Single replacements in a minibinder against an Acinetobacter immunity protein

The starting design was an 83-residue helical minibinder directed at an Immunity protein 63 domain-containing protein from Acinetobacter, possibly represented here by a single domain. All structures and binding effects below were model predictions, and experiments might show otherwise.

Target sequence: MLTFSEIQAKVDQICEKIGLEKKRVWPAVQNDGAPYVLIHENKYWYISEERGEVVFEKTTKDFEELLYWIMDDFISSYSFDFELKNRTRGQDFRRIAFSKQIELFGLINDEWKVKKENKIKKVLEIAPFVDI

Starting binder sequence: MTKEEKEKYKEIFKKIKNMEKLEQKDVLMGAVYEIYAKPGMSEEEILEDFNEFLDLFIEEFNDKYLVKVMNKAIKELLKERRK

In silico complex, binder last:
């Protein structure tokens, strides 16, 4: 089991590798929906709470899976901010955020890139939002 | 908002109920930006249409967290647009 400091250090290394601004991995509830990490009962817990209610809660024994979840959140936040700025500045690219997510995961490694591509493919089969 | 758009959005809201929370967030943020970051709408028109979009979402999928996510997205859109 990694310590919290070791988790933050690995996340910082990934952010630096892919050119993302380093962000704090929260060690305690922020109560605004921001996910936080607990190390408890020989597992990693990845939890989001807002106004005292659990938004989601996931557990794993695999630190690679925890890192994927953390980076998925950071990459999603960056990618949607990127989409917003490009659309409002007159650039009109379909699926800007999802394409950026795939790109950033690809800079981390091919396995995570494929995993995200497959997830996005399933999402788009269920809920396609294209030019309205 | 047209009747056809309302029916389309209602069906999508029903379908995303079974997704994981992060995926629901991604779908809804993407929808907000894809719909409202287009030229030709005034700030007032965006907010009026968006409020209708939210009302449809709440009817099908009353999720306070996702409503907050979408409200934050529209605020960031308007802030960015003013630059």
């Amino acid at each position: 089991m990694l310590t919290f400091s070791e988790i933050q250090a690995k996340v910082d290394q990934i952010c630096e590798k892919i050119g993302l601004e380093k962000k704090r991995v929260w060690p305690a509830v922020q109560n605004d929906g921001a996910p936080y990490v607990l190390i408890h009962e020989n597992k990693y817990w990845y939890i989001s709470e807002e106004r005292g209610e659990v938004v989601f809660e996931k557990t794993t024994k695999d630190f690679e899976e925890l890192l994927y979840w953390i980076m998925d959140d950071f990459i999603s936040s960056y990618s949607f901010d990127f989409e917003l700025k490009n659309r409002t500045r007159g650039q009109d690219f379909r699926r800007i955020a999802f394409s950026k997510q795939i790109e950033l995961f690809g800079l981390i490694n091919d396995e995570w890139k494929v995993k995200k591509e497959n997830k996005i493919k399933k999402v788009l089969e269920i809920a396609p939002f294209v030019d309205i | 908002m047209t009747k056809e758009e309302k029916e389309k959005y209602k069906e999508i809201f029903k379908k995303i109920k079974n997704m994981e929370k992060l995926e629901q967030k991604d779908v809804l943020m993407g929808a907000v930006y894809e719909i409202y970051a287009k030229p030709g709408m005034s700030e007032e028109e965006i907010l009026e249409d968006f409020n209708e979009f939210l009302d449809l979402f709440i009817e099908e999928f009353n999720d306070k967290y996702l409503v907050k996510v979408m409200n934050k997205a529209i605020k960031e859109l308007l802030k960015e647009r003013r630059k």

Helix 2 of the binder supplied much of the starting interface, lying against target F80, L84, F98 and V123 and the C-terminal stretch around F129. Binder helix 1 also rested on that stretch, while helix 4 ran from target E50 and V55 to L84 and R89. Each trial made one replacement in the template, meaning the best design up to that point, and was ranked against it.

Trial 1. Replacing K to H at position 21, in helix 2, ranked far lower. The lysine had lain against target V55 and F56, and the variant could not be placed reliably. Histidine is shorter and mostly neutral, so it may have lacked the flexible reach that let lysine cover these strand residues.

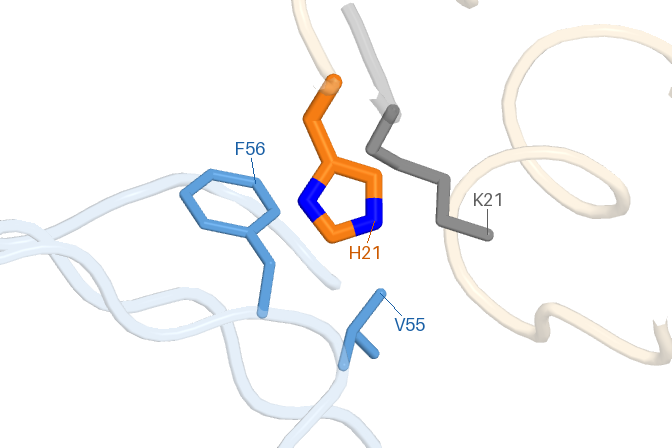
K to H at binder position 21 with target V55 and F56; close-ups show the old side chain in gray, the new one in orange and target residues in blue. In every panel, a dashed line is a polar contact in that particular model; only those that persist from model to model count as bonds in the text.

Trial 2. The variant with L to F at position 22, also in helix 2, ranked far below the template. The leucine had no consistent target contact, and with phenylalanine the binding arrangement became uncertain. No lost contact explained this, although a bulky, rigid ring might have been hard to accommodate.

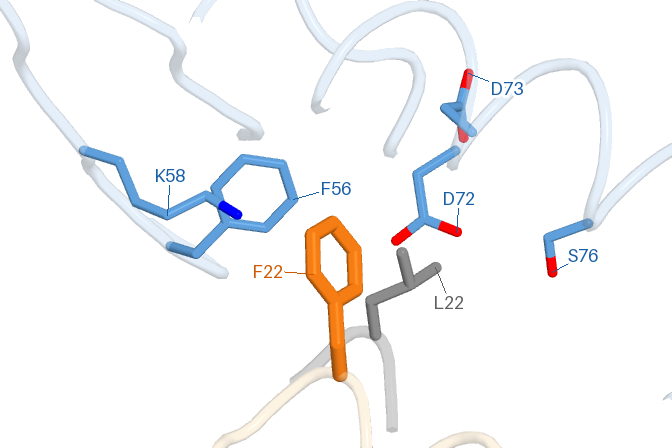
L to F at binder position 22, with target F56, K58, D72, D73 and S76.

Trial 3. E to Y at position 5, in helix 1, also ranked much lower. The glutamate had not engaged the target steadily, and the tyrosine variant gave no dependable model of the complex. The contacts left this result unexplained.

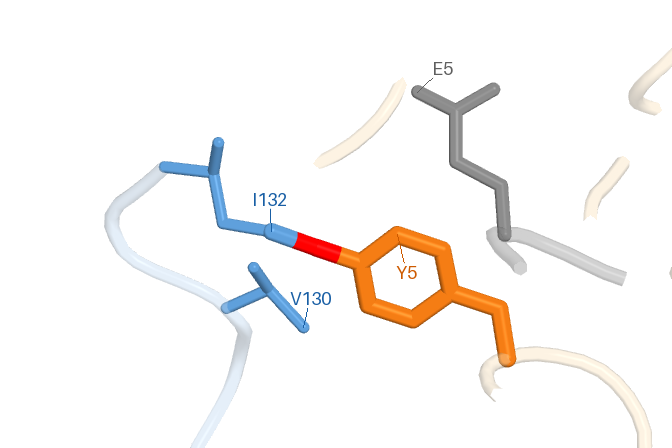
E to Y at binder position 5, with target V130 and I132.

Trial 4. With Y to R at position 65, in helix 4, the ranking fell steeply. The tyrosine had rested on target V55, whereas the arginine variant found no well-defined position on the target. A long, charged side chain may have suited this small hydrophobic contact poorly, even with acidic target residues in the same region.

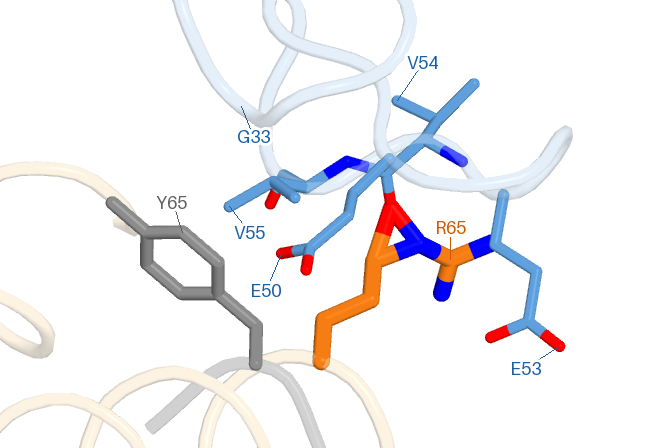
Y to R at binder position 65, with target G33, E50, E53, V54 and V55.

Trial 5. E to Q at position 20, in the loop before helix 2, ranked far lower. The glutamate had only grazed target K58 and K119, yet the variant's placement was unreliable. Glutamine keeps nearly the same shape without the charge, which suggested that attraction to these lysines mattered even without close contact.

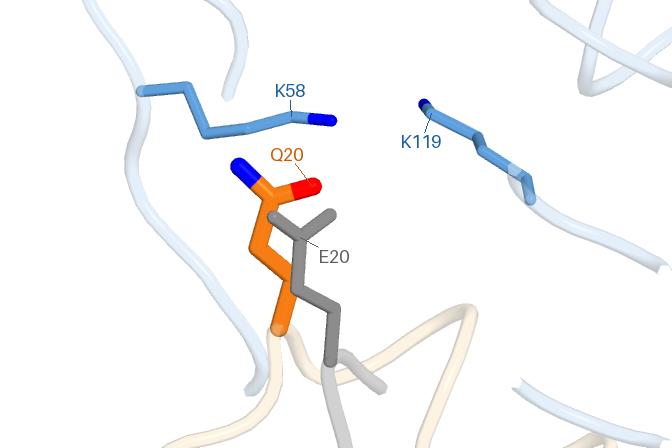
E to Q at binder position 20, with target K58 and K119.

Trial 6. A much lower ranking followed K to V at position 8, in helix 1. The lysine had brushed target I132, and the valine variant could not be positioned with confidence. So faint a contact explained little; valine's weaker preference for helices was one possible cause.

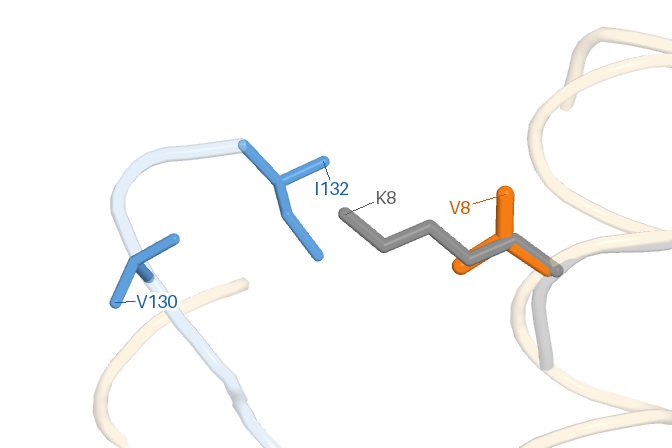
K to V at binder position 8, with the variant laid onto the earlier design's pose beside target V130 and I132.

Trial 7. G to A at position 30, in helix 2, ranked far lower too. The glycine had been in marginal contact with target F80 and E83, and no trustworthy complex emerged with alanine. Since alanine usually favors a helix, the likelier problem was a lack of room for even a methyl group. The starting design therefore remained the template.

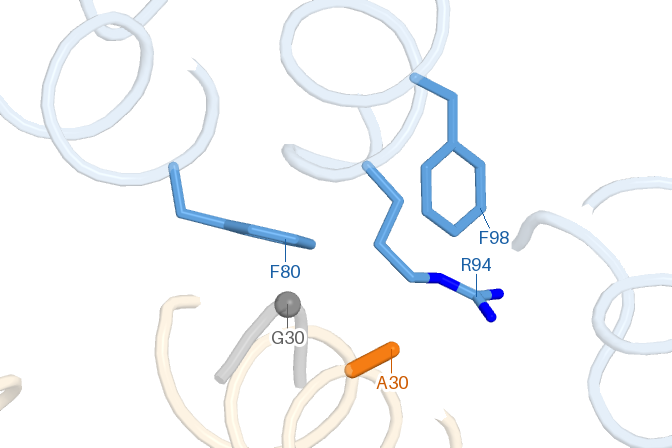
G to A at binder position 30, with target F80, R94 and F98.

Trial 8. E to A at position 34, in helix 2, ranked far higher and became the template. The glutamate had lain against target F129 and V130 and hydrogen-bonded to the V130 backbone. Alanine kept only the packing on V130, and the binder shifted on the target. Binder I12 moved from target F129 to I126, binder I16 joined it there, and binder L22 met target S76. The salt bridge from binder E23 to target K119 was lost, as was the hydrogen bond from binder D26 to target S76. Removing a large, charged side chain from a hydrophobic patch plausibly allowed a fit that outweighed these losses.

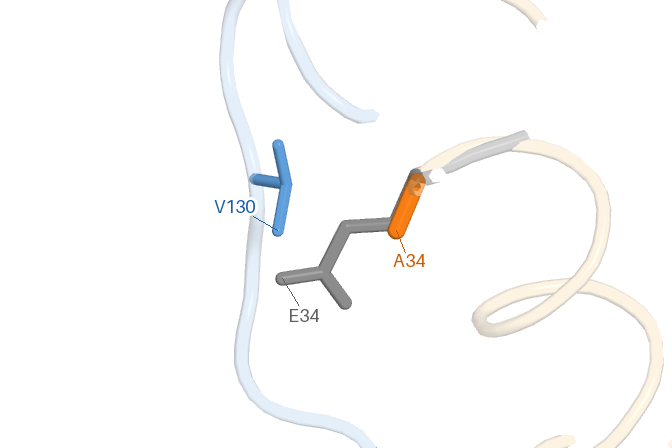
E to A at binder position 34, with the old binder laid onto the new pose beside target V130.

Trial 9. E to D at position 80, in helix 4, ranked higher and was carried forward alongside A34. In the shifted complex the glutamate had formed a salt bridge with target R87. Aspartate preserved it and added a backbone hydrogen bond with target R89, while binder Y33 gained contact with target Q91. The shorter acid may have drawn the end of the helix closer to this arginine-bearing loop.

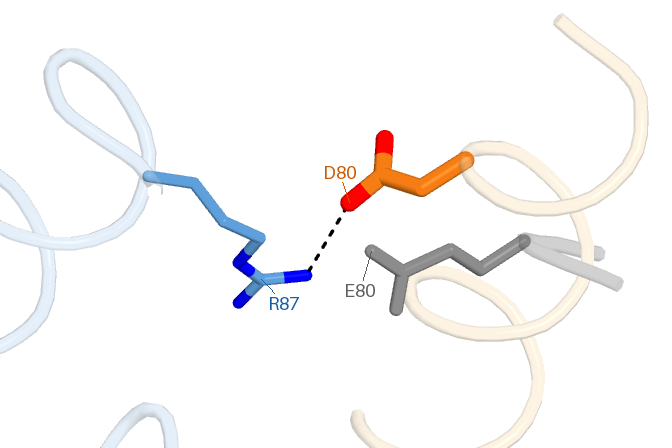
E to D at binder position 80, with target R87.

Trial 10. L to Y at position 22 placed the design far below the template. The leucine had by then been resting on target D72 and S76; tyrosine instead met F56 and D73, hydrogen-bonding to the latter. Meanwhile, binder I12 and K15 lost their hold on target I126, and binder D80 lost its backbone bond with target R89. Together with the earlier phenylalanine result, this suggested that an aromatic ring here disturbed the wider fit, at a cost that a new hydrogen bond did not repay.

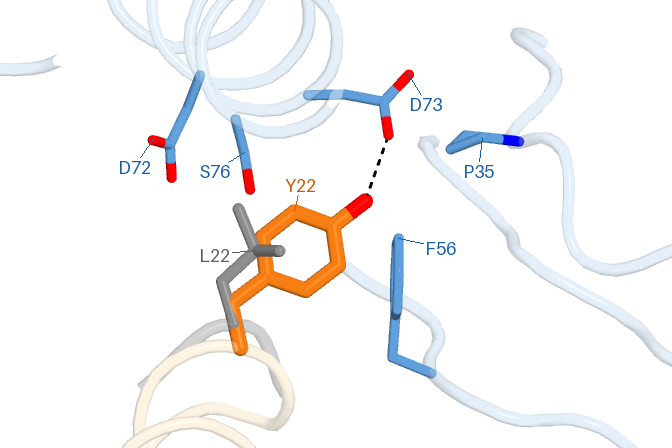
L to Y at binder position 22, with target P35, F56, D72, D73 and S76.

Trial 11. The design ranked lower with D to M at position 80. Methionine still touched target R87, but the salt bridge and the backbone hydrogen bond with target R89 were gone. Nonpolar contact was apparently a poor substitute for charge pairing at this basic loop, and aspartate was retained.

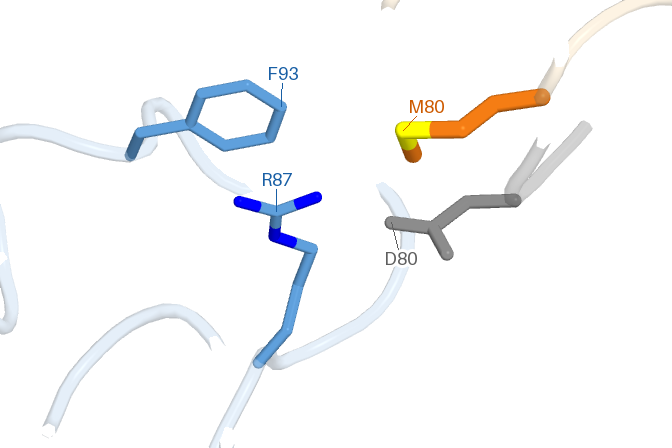
D to M at binder position 80, with target R87 and F93.

Trial 12. M to L at position 29, in helix 2, ranked higher and joined A34 and D80 in the template. The methionine had lain against target F93 and R94; leucine kept these contacts and also reached target F80. Its branched, less flexible side chain probably filled the space by these aromatic rings more snugly.

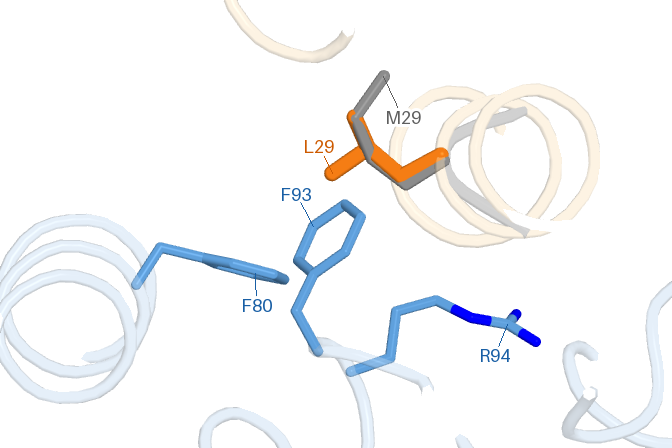
M to L at binder position 29, with target F80, F93 and R94.

Trial 13. E to D at position 23, in helix 2, ranked about level with the template and was not kept. The glutamate had formed a salt bridge with target K116 and lain against K119 and V123, but was also close to the like-charged target D72. Aspartate gave up these interactions for a salt bridge with K119, and binder K83 gained a backbone hydrogen bond with target R89. Reduced repulsion may have roughly offset the lost packing.

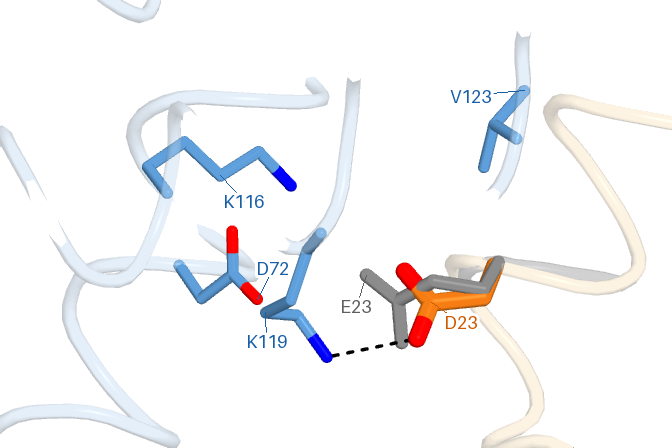
E to D at binder position 23, with target D72, K116, K119 and V123.

Trial 14. The ranking was essentially unchanged by F to Y at position 57, in helix 3. Neither ring made consistent contact with the target, so the added hydroxyl had no evident partner there. Binder K64 gained contact with target R51, and binder Y65 with target G33 and E50, but these brought no clear benefit and the template stood.

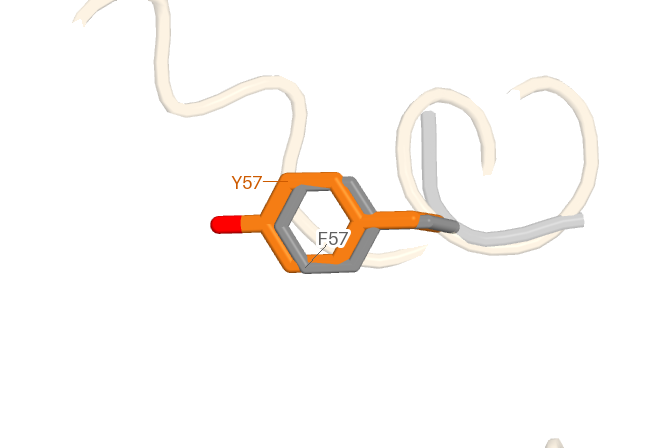
F to Y at binder position 57, with no target residue close enough to be drawn.

Trial 15. Y to Q at position 65 ranked on a par with the template and was not adopted. In place of the tyrosine's contact with target V55, glutamine lay against target G33 and E50 and hydrogen-bonded to E50 and the D32 backbone. Binder K25 gained contact with target F80, while binder K64 lost its packing and salt bridge with target E53. The exchanges seemed to balance, so an aromatic ring was not essential here. Arginine had fared much worse, although in the earlier pose.

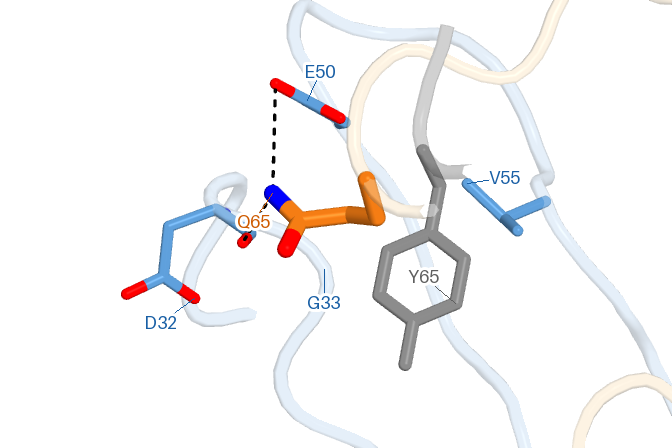
Y to Q at binder position 65, with target D32, G33, E50 and V55.

Trial 16. G to Q at position 30 ranked far lower. In the template the glycine lightly touched target R94 and A127, and with glutamine the complex could not be modelled reliably. As with alanine before the shift, the simplest reading was that helix 2 needed to pass too close to the target to carry a side chain here.

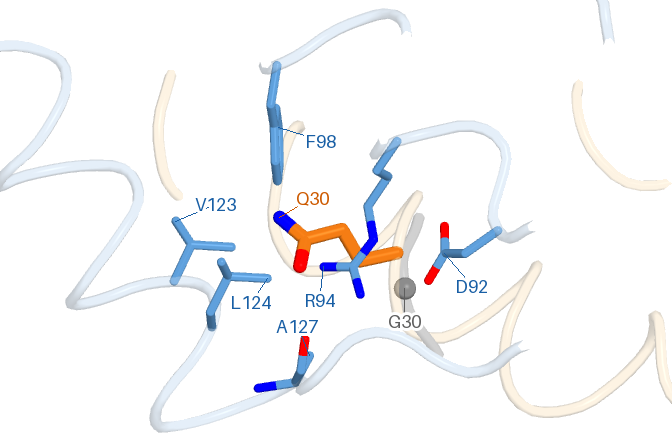
G to Q at binder position 30, with the variant laid onto the earlier design's pose beside target D92, R94, F98, V123, L124 and A127.

The best design overall came from trial 12 and combined E to A at position 34, E to D at position 80 and M to L at position 29. It ranked far higher than the starting design, and its interface was predicted with confidence.

Final binder sequence: MTKEEKEKYKEIFKKIKNMEKLEQKDVLLGAVYAIYAKPGMSEEEILEDFNEFLDLFIEEFNDKYLVKVMNKAIKELLKDRRK

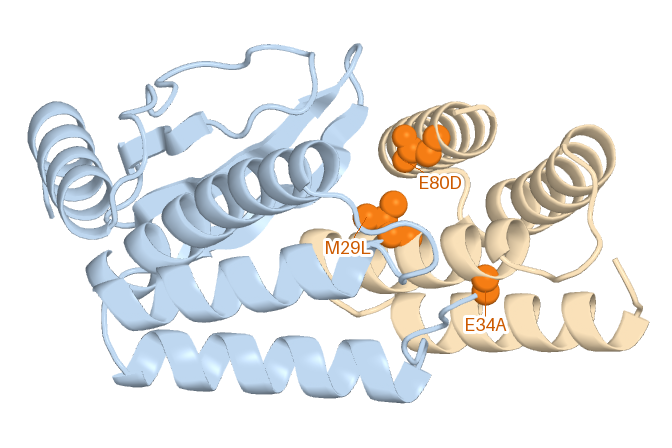
The whole final complex, with the target in pale blue, the binder in pale orange and the side chains that differ from the start as orange spheres.

For this target, the predictions favored a close-fitting, largely hydrophobic helix 2: leucine at binder position 29 against target F80, F93 and R94, glycine at 30, and a small nonpolar residue at 34. Binder I12, K15, I16, M19 and V27 gathered around target I126, and binder Y33 lay along target residues 91 to 93 and V130, although none of these binder positions was varied.

Around this core, the predictions favored complementary charges: glutamate at binder position 20 for target K58 and K119, either acid at 23 near the target's lysines, and aspartate at 80 for target R87. On the target's strands, lysine was preferred to histidine at binder position 21, tyrosine or glutamine served at 65, and the untested binder K64 and K68 paired with target E53 and E50. The predictions argued against aromatic rings at binder position 22, any enlargement at 30, loss of the negative charge at 20 or 80, and arginine at 65. Tyrosine at 5 and valine at 8 were also disfavored in the starting pose, for reasons the contacts did not reveal.